# Design review: a nanobody against a Flavobacteriaceae HEPN domain protein

The target is a HEPN domain-containing protein from Flavobacteriaceae, possibly represented here by just one domain.

Target sequence: MARKYLSQAKKELGKKEAFYIALEKALHNFLKAKLNIETSDISKEKITSLLEDRNIDAATINEFMEVLDDCDFARYTPTTNVMMQQEFDKAKQVITKIDKQL

The site is mostly helical. It combines an acidic stretch (Glu66, Asp69, Asp70, Asp72), the aromatic rings of Phe73 and Tyr76, and a hydrophobic patch (Leu27, Leu31, Ile42, Ile47, Met65, Leu68) bordered by Glu24, His28 and Lys44.

The binder is a 118-residue nanobody, numbered sequentially rather than by an antibody scheme. All mutations are in the binder, and each mutant is built from and compared with the running best, initially the starting design.

Starting design: QVQLQESGGGLVQPGGSLRLSCAASGSTSRINVYGWYRQVPGKERELVATINSRGKTGFADSARGRFTISRGNAKNTVYLQMNNLKPEDTAVYYCWSLEGWFEGVETWGQGTQVTVSS

The predicted pose of the binder on its target:
């Protein structure tokens, strides 16, 4: 399940710009598929609200939002291959948790 | 719309300190990252420091260890504390914000001059 959303991001590991763009897109595609939403008009408050409406627990919602915030942030700060791998693993774990609770 | 207004620039001696402020107004709830860039005439703007909505910070190598970035939480204000200033820090400093998270919308302030000169 998580593998199908994250395949491009895994491919781009080590290429900071390409990796974080691909990771952010993977999270977007996951939300679109699972929540049936249009992403062009999504805010953090809206994502939070939609996940709350699906009874996703608060800790899991926070983890998801943290990964989203990290994707934009990491593009504008120094990052390492270790940090990219850690973020990839976090994204995989949180997507799996959300999918299990839906 | 987001609007950014810088303040706190000025003339300072080498080794001195300045604190820049950036006030964000308008539809600020969607801002994911705030930052400071600087520009020396004839060169491209360069990133100095960033801060996200969770308080994580990032710094260019030239700023690391000398500058800090912080937020006034409820007021959408961002600060850049610059210590141990050097002549090469002379530039126009711009507040910057990134709104959204797929194809983010950037907003820039008008800039504030920092001059480090003996």
């Amino acid at each position: 399940m998580a593998r199908k959303y994250l395949s491009q991001a895994k491919k781009e590991l080590g290429k900071k710009e390409a990796f974080y763009i691909a990771l952010e897109k993977a999270l977007h595609n996951f939300l679109k598929a699972k929540l049936n939403i249009e992403t062009s008009d999504i805010s953090k408050e809206k994502i939070t609200s939609l996940l709350e409406d699906r009874n996703i627990d608060a800790a899991t919602i926070n983890e998801f939002m943290e990964v989203l915030d990290d994707c934009d942030f990491a593009r504008y700060t120094p990052t390492t291959n270790v940090m990219m791998q850690q973020e990839f693993d976090k994204a995989k774990q949180v997507i799996t948790k959300i999918d299990k609770q839906l | 719309q987001v609007q950014l207004q810088e303040s706190g620039g000025g003339l300072v001696q080498p080794g001195g300190s300045l604190r820049l402020s950036c006030a964000a107004s308008g539809s600020t709830s969607r801002i994911n990252v705030y930052g400071w860039y600087r520009q020396v005439p004839g060169k491209e703007r360069e990133l100095v420091a960033t801060i996200n909505s969770r308080g994580k910070t990032g710094f260019a190598d030239s700023a690391r260890g000398r500058f800090t970035i912080s937020r006034g939480n409820a007021k959408n204000t961002v600060y850049l504390q610059m210590n141990n200033l050097k002549p090469e820090d002379t530039a126009v400093y711009y507040c910057w914000s990134l709104e959204g998270w797929f194809e983010g919308v950037e907003t820039w302030g008008q800039g504030t001059q920092v001059t480090v000169s003996s």

Nothing here was measured: all structures and binding effects are computed predictions.

## 1. R30S, N52K

In CDR1, Arg30 hydrogen-bonds to the target's Ile42 backbone and touches Ser43. In CDR2, Asn52 rests against the target's Phe73. Where R30S and N52K are made, predicted affinity drops sharply. The complex cannot be modelled reliably. Lysine may be too long for the space beside Phe73, but the mutations are not tested separately here.

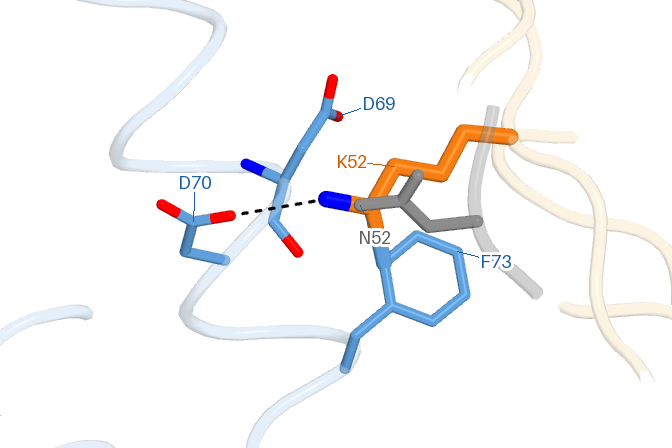
N52K near target Asp69, Asp70 and Phe73, with the old side chain gray, the new one orange and target residues blue. In every panel, a dashed line is a polar contact in that particular model; some don't hold up in repeat predictions, and the text doesn't count them.

## 2. G100D, F102S

In CDR3, Gly100 grazes the target's Asp72, while Phe102 lies against Glu24, Lys25 and His28. Introduced together, G100D and F102S are a roughly neutral change for predicted binding, and neither is kept. Asp100 meets the target's Lys44, and the backbones of Ser102 and Trp101 hydrogen-bond to Glu24 and Asp72, respectively. These gains may offset the lost ring.

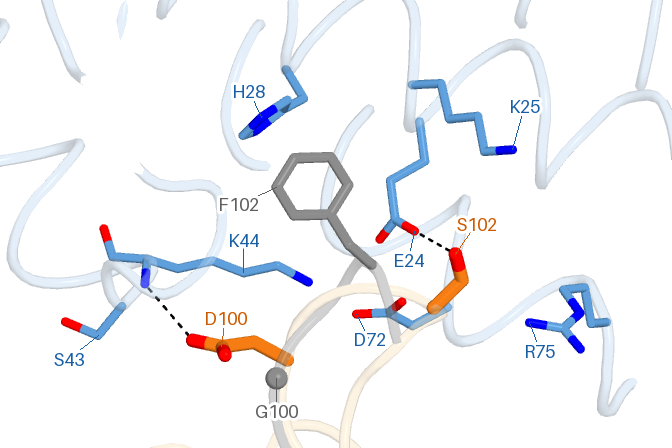
F102S and G100D near target Glu24, His28, Lys44 and Asp72.

## 3. I51N

Ile51, in CDR2, only brushes the target's Phe73. Flag on I51N: a predicted no-op for affinity, so it is not kept. Asparagine is equally peripheral, suggesting that this position contributes little to the interface.

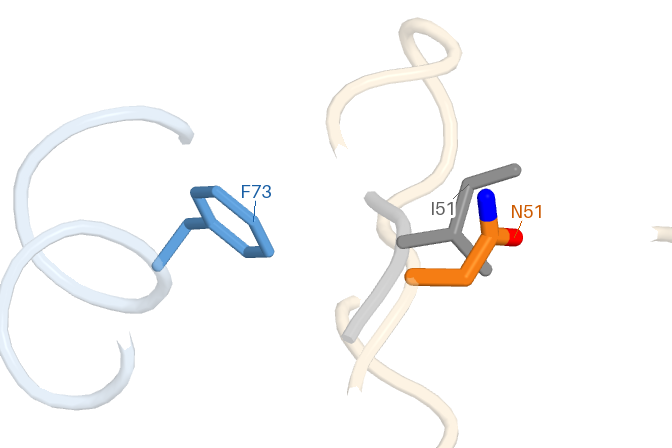
I51N beside target Phe73.

## 4. N52Y, G100Y

Asn52 contacts the target's Phe73, and Gly100 skims Asp72. When N52Y and G100Y are introduced into the running best, predicted binding declines. No dependable binding geometry emerges. Either new ring could crowd a place that previously held a small residue.

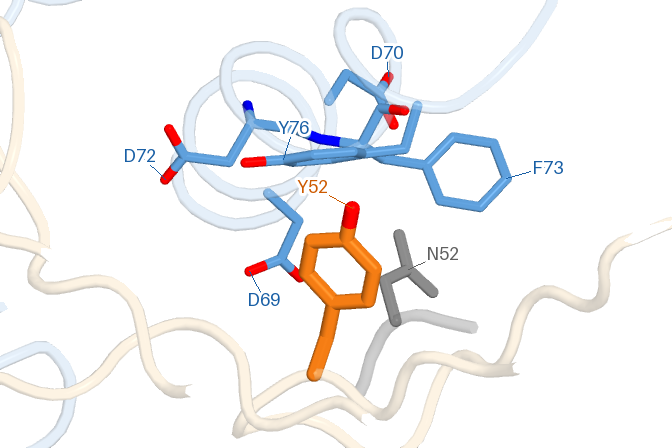
N52Y near target Asp69, Asp70, Asp72, Phe73 and Tyr76.

## 5. W101Y, G104N

In CDR3, Trp101 touches the target's Glu24, His28, Ile42, Ile47 and Leu68, while Gly104 has no stable partner. When introduced into this binder, W101Y and G104N improve predicted binding, and both are carried forward.

Tyr101 sits against the target's Ser43, Lys44, Ile47, Met65 and Leu68 and hydrogen-bonds to Asp69. Asn104 hydrogen-bonds to Asp72 and Arg75, and Phe102 gains Ile42 and Leu68. The loop seems to settle with both rings on the hydrophobic patch, although neither mutation can take sole credit.

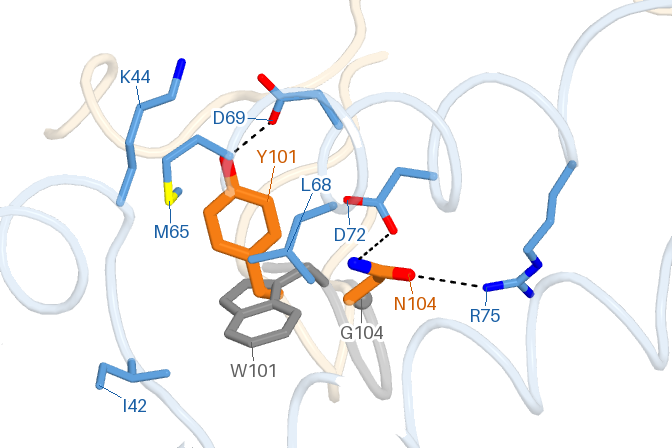
W101Y and G104N near target Lys44, Met65, Leu68, Asp69, Asp72 and Arg75.

## 6. N32T, S53T, K56R, Y101W

Asn32 hydrogen-bonds to the target's Asp72, and Ser53 to Lys44. Lys56 forms a salt bridge with Asp70 and touches Phe73, while Tyr101 occupies the hydrophobic patch. Where these four mutations are made, predicted affinity climbs, giving a new running best.

Thr32 keeps its hydrogen bond and adds packing against Asp72. Arg56 preserves the lysine's contacts, while Thr53 and Asn104 lose their bonds to Lys44 and Asp72, respectively. The restored Trp101 largely takes over the tyrosine's placement, bonding to Asp69 and, through its backbone, Asp72. A snugger fit at 32 or 101 may explain the gain.

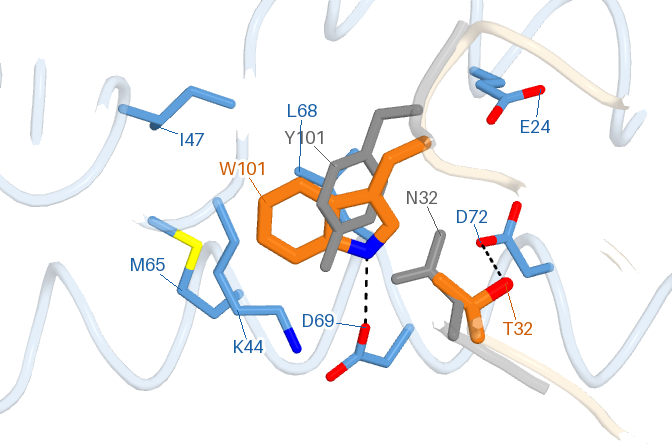
Y101W and N32T near target Lys44, Ile47, Met65, Leu68, Asp69 and Asp72.

## 7. R56I, W101I

Arg56 pairs with the target's Asp70, and Trp101 spans the hydrophobic patch while bonding to Asp69 and Asp72. Introduced into this binder, R56I and W101I are a setback for predicted binding. Ile56 still touches Phe73 but cannot form a salt bridge, and Ile101 reaches only Lys44 and Leu68. Hydrophobicity alone appears to be a poor substitute for the lost charge, size and hydrogen bonds.

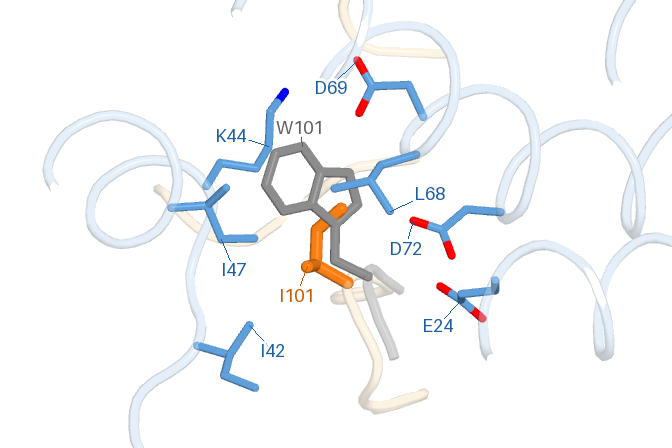
W101I near target Lys44, Ile47, Leu68, Asp69 and Asp72.

## 8. R54Y, E106Y

Arg54, in CDR2, lies against the target's Glu66 and forms a salt bridge with Asp69. Glu106, in CDR3, lightly touches Tyr76. Flag on R54Y with E106Y: a predicted affinity loss. The new tyrosines hydrogen-bond to Asp69 and Tyr76, respectively, but neutral bonds probably do not replace a charge pair on this acidic surface.

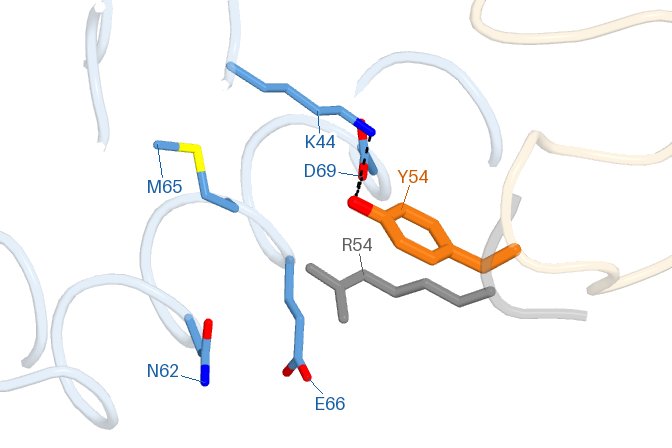
R54Y near target Glu66 and Asp69.

## 9. G58F, E103K

Gly58, in CDR2, makes only slight contact with the target's Phe73 and Thr77. Glu103, in CDR3, sits near the like-charged target Asp41. When G58F and E103K are introduced into the running best, predicted binding improves, and both stay.

Phe58 covers the target's Phe73, Thr77 and Pro78, while Lys103 finds no lasting partner. Phe102 also gains Leu27 and Glu106 settles against Tyr76, though Thr50 loses a hydrogen bond to Thr77. Added nonpolar packing and relief of charge repulsion may both contribute.

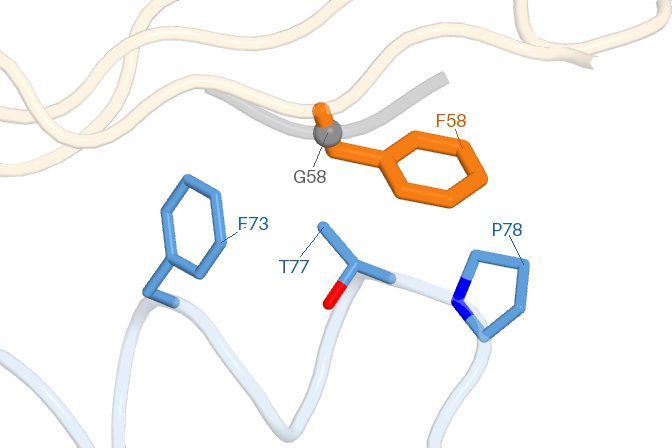
G58F beside target Phe73, Thr77 and Pro78.

## 10. V33I, R54Q, T57K, F58I

Val33, in CDR1, touches the target's Asp72 and Phe73. Arg54 now pairs with both Glu66 and Asp69, Thr57 grazes Phe73, and Phe58 covers Phe73, Thr77 and Pro78. When introduced into this binder, the four mutations impair predicted binding. Contacts at 33 and 57 are unchanged, but Gln54 retains only a hydrogen bond to Asp69, and Ile58 misses Pro78. Those losses are the likeliest causes.

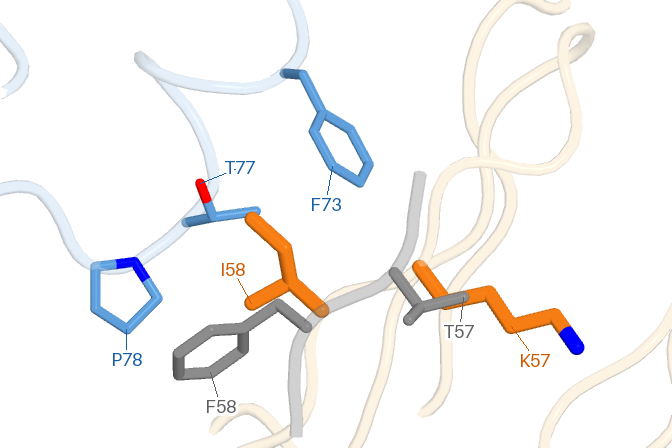
F58I and T57K near target Phe73, Thr77 and Pro78.

## 11. R54F, L98V, F102Y, E106D

Arg54 pairs with the target's Glu66 and Asp69, Leu98 touches Asp72 and Tyr76, and Glu106 touches Tyr76. Phe102 nestles among Glu24, Leu27, His28, Leu31 and Leu68. Where these four mutations are made, predicted affinity falls steeply.

Phe54 forms no salt bridges, the shorter Val98 loses Asp72, and Asp106 loses Tyr76. Tyr102 leaves all three target leucines, perhaps because its hydroxyl suits them poorly, and Trp101 loses Lys44, Met65 and its bond to Asp69. The damage is probably shared.

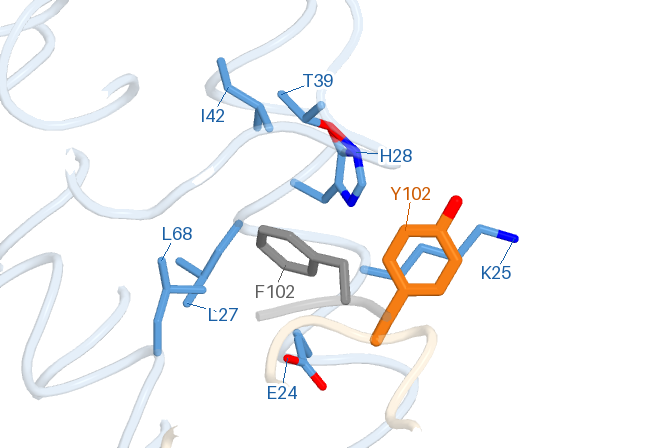
F102Y near target Glu24, Leu27, His28 and Leu68.

## 12. R30L, G100N, F102N, E106S

Arg30 now only skims the target's Ser40 and Ile42, and Gly100 skims Asp72. Phe102 sits among the target leucines, and Glu106 against Tyr76. Introduced together, these mutations are a major setback for predicted binding.

Leu30 meets the target's Asp41 and Asn100 bonds to the Ile42 backbone, but Asn102 and Ser106 make almost no contact. Losing the ring may matter more than in mutant 2, when it had yet to reach the leucines.

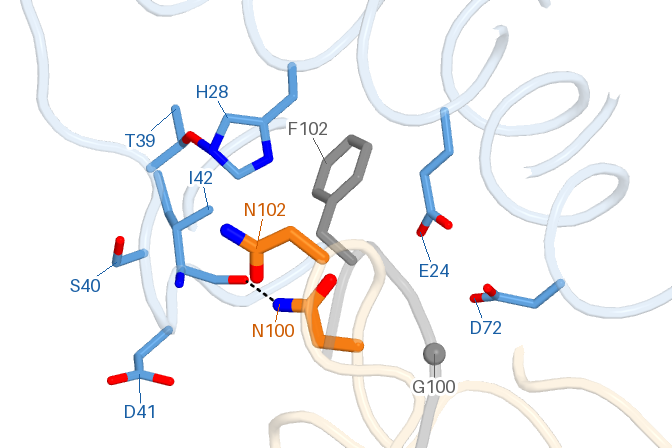
F102N and G100N near target His28, Ser40, Ile42 and Asp72.

## 13. R54K, R56W, L98Q, F102L

Arg54 pairs with the target's Glu66 and Asp69, and Arg56 with Asp70 and Glu87. Leu98 lies against Asp72 and Tyr76, and Phe102 against the leucines. Flag on these four mutations: a large predicted affinity loss. No reliable complex is obtained, so the contacts cannot identify the cause, and lysine at 54 cannot be judged separately.

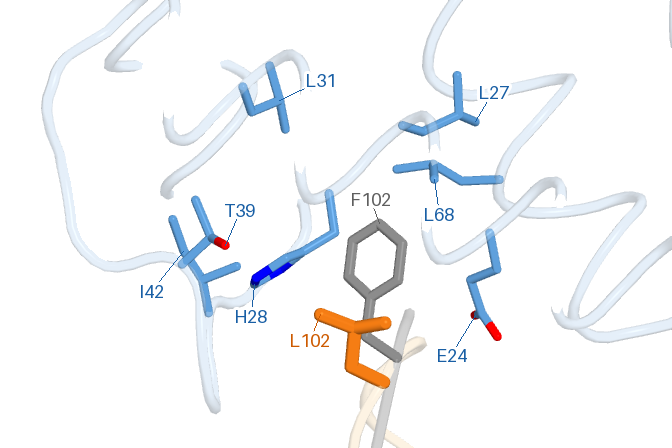
F102L near target Leu27, His28, Leu31 and Leu68.

## 14. V33K, E106W

Val33 fits against the target's Asp72 and Phe73, and Glu106 against Tyr76. When V33K and E106W are introduced into the running best, predicted binding declines severely. The binder's placement becomes uncertain. Either larger side chain may disrupt the fit, even though lysine's charge would seem to suit Asp72.

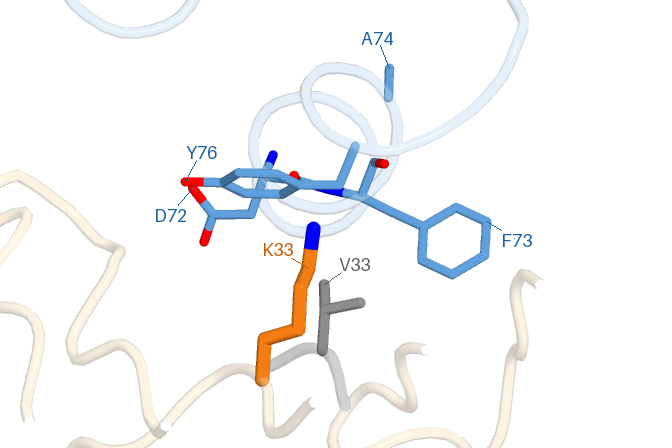
V33K near target Asp72, Phe73 and Tyr76.

## 15. F102M, N104S

Phe102 contacts the target's Glu24, His28 and three leucines, and Asn104 now hydrogen-bonds to Glu24. When introduced into this binder, F102M and N104S impair predicted binding. Met102 stays by Glu24, Lys25 and His28 but misses the leucines, while Ser104 bonds to Arg75 instead. A flexible chain seems to fill this patch less well than a phenyl ring.

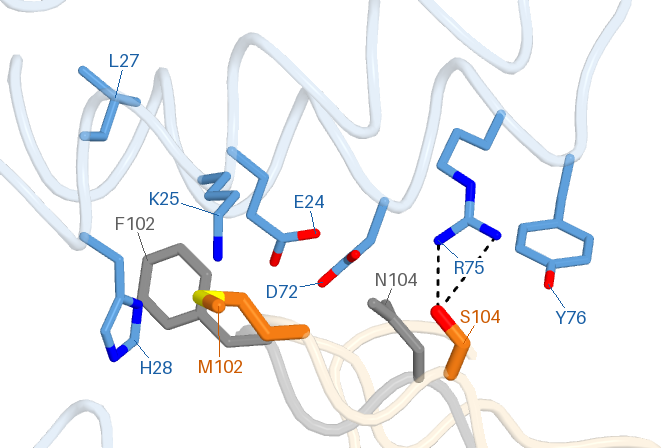
F102M and N104S near target Glu24, Leu27, His28 and Arg75.

## 16. R30S

Arg30 has only glancing contact with the target's Ser40 and Ile42. Where R30S is made alone, predicted affinity climbs, and this mutant becomes the running best. Ser30 has no steady partner and Phe102 loses a backbone hydrogen bond to Glu24, so the contacts do not explain the gain. The result casts suspicion on N52K in mutant 1, although the surrounding sequence has since changed.

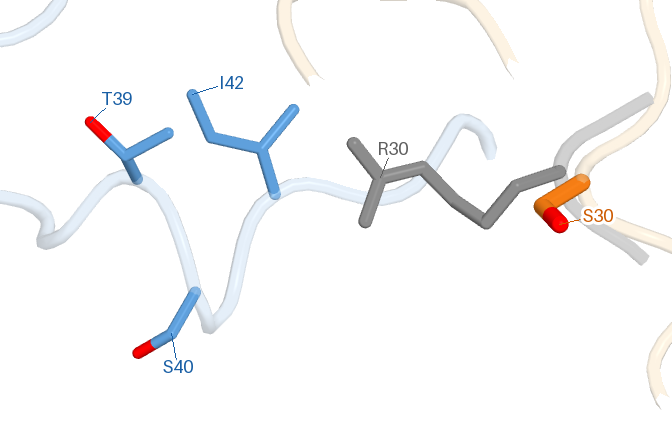
R30S near target Thr39, Ser40 and Ile42.

## 17. F58L, E106A

Phe58 covers the target's Phe73, Thr77 and Pro78, and Glu106 rests on Tyr76. Introduced into this binder, F58L and E106A are a setback for predicted binding. Leu58 loses Thr77, and Ala106 loses Tyr76. Like isoleucine earlier, leucine appears too small to cover the whole surface at 58.

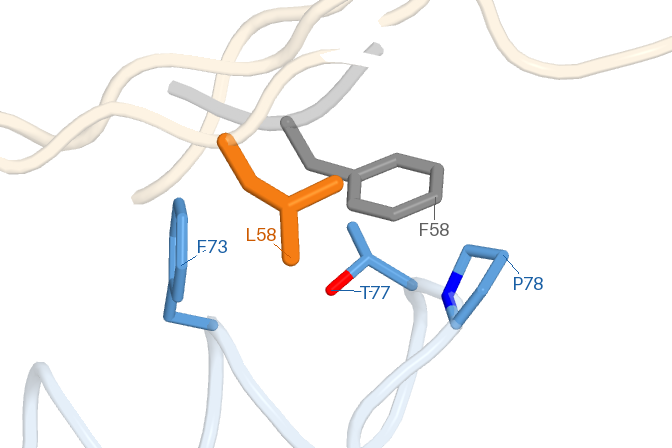
F58L beside target Phe73, Thr77 and Pro78.

## 18. G100R

Gly100 makes marginal contact with the target's Asp72. Flag on G100R: a large predicted affinity loss. The complex can no longer be modelled with confidence, despite the nearby acid. Arginine may be too bulky or be repelled by the target's Lys44, which would fit the earlier tolerance of aspartate here.

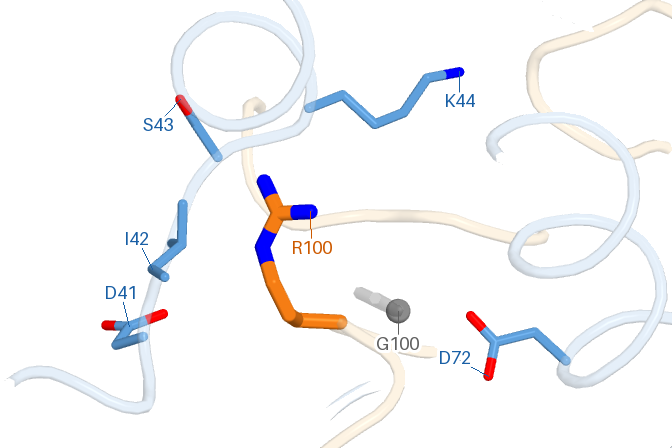
G100R near target Asp41, Ile42, Lys44 and Asp72.

## 19. V33Y

Val33 sits against the target's Asp72 and Phe73. When V33Y is introduced into the running best, predicted binding declines. Tyr33 keeps both contacts and hydrogen-bonds to the Asp69 backbone. However, the binder's Thr32, Asn52 and Arg54 lose packing against Asp72, Phe73 and Glu66, respectively, suggesting that the ring displaces its neighbors.

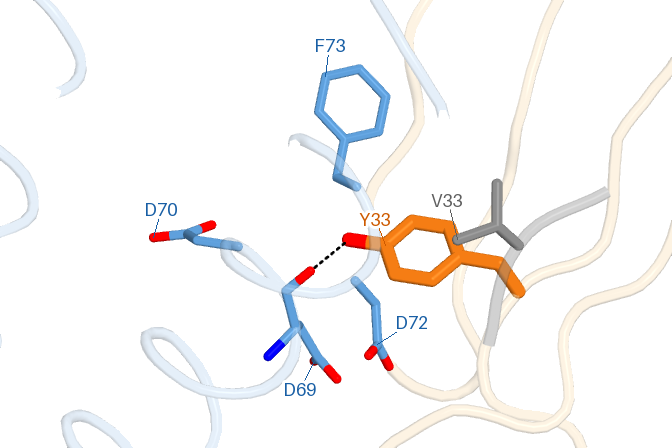
V33Y near target Asp69, Asp70, Asp72 and Phe73.

## The resulting design

Mutant 16 is the overall best, carrying R30S, N32T, S53T, K56R, G58F, E103K and G104N. Its interface is confidently modelled, and its predicted binding is much better than the starting design's.

Final sequence: QVQLQESGGGLVQPGGSLRLSCAASGSTSSITVYGWYRQVPGKERELVATINTRGRTFFADSARGRFTISRGNAKNTVYLQMNNLKPEDTAVYYCWSLEGWFKNVETWGQGTQVTVSS

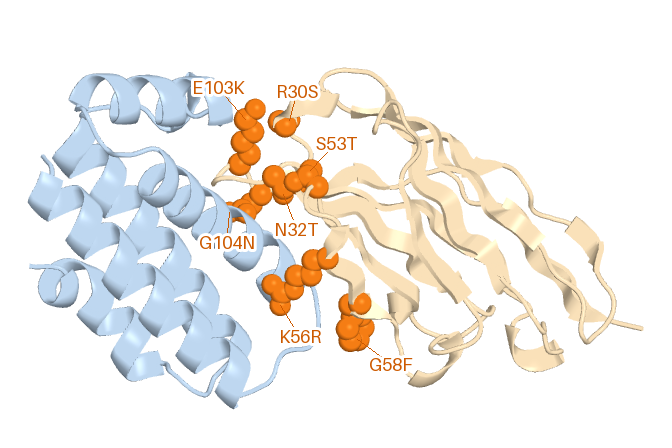
The whole final complex, with the target pale blue, the binder pale orange and side chains that differ from the start as orange spheres.

## What the predictions favor

On the target's hydrophobic patch, the predictions favor two aromatics from CDR3. Trp101 covers Ile47, Met65 and Leu68 while bonding to Asp69, and tyrosine also works there. Phe102 reaches Leu27, Leu31 and Ile42. A third binder ring, Phe58, suits the target's Phe73, Thr77 and Pro78, while Trp96, Leu98 and Glu106 surround the target's Tyr76.

The acidic surface favors positive charge, with the binder's Arg54 facing Glu66 and Asp69 and its Arg56 facing Asp70 and Glu87. Small polar binder residues supply hydrogen bonds: Thr32 to Asp72 and Asn104 to Glu24. Serine is preferred to arginine at binder position 30, and avoiding an acid at 103, near the target's Asp41, may help.

The predictions argue against bulky residues at binder positions 33 and 100, and probably 52, as well as against neutralizing the two arginines or shrinking the three rings. Most of these preferences rest on combined mutations, and only R30S, I51N, G100R and V33Y are tested alone.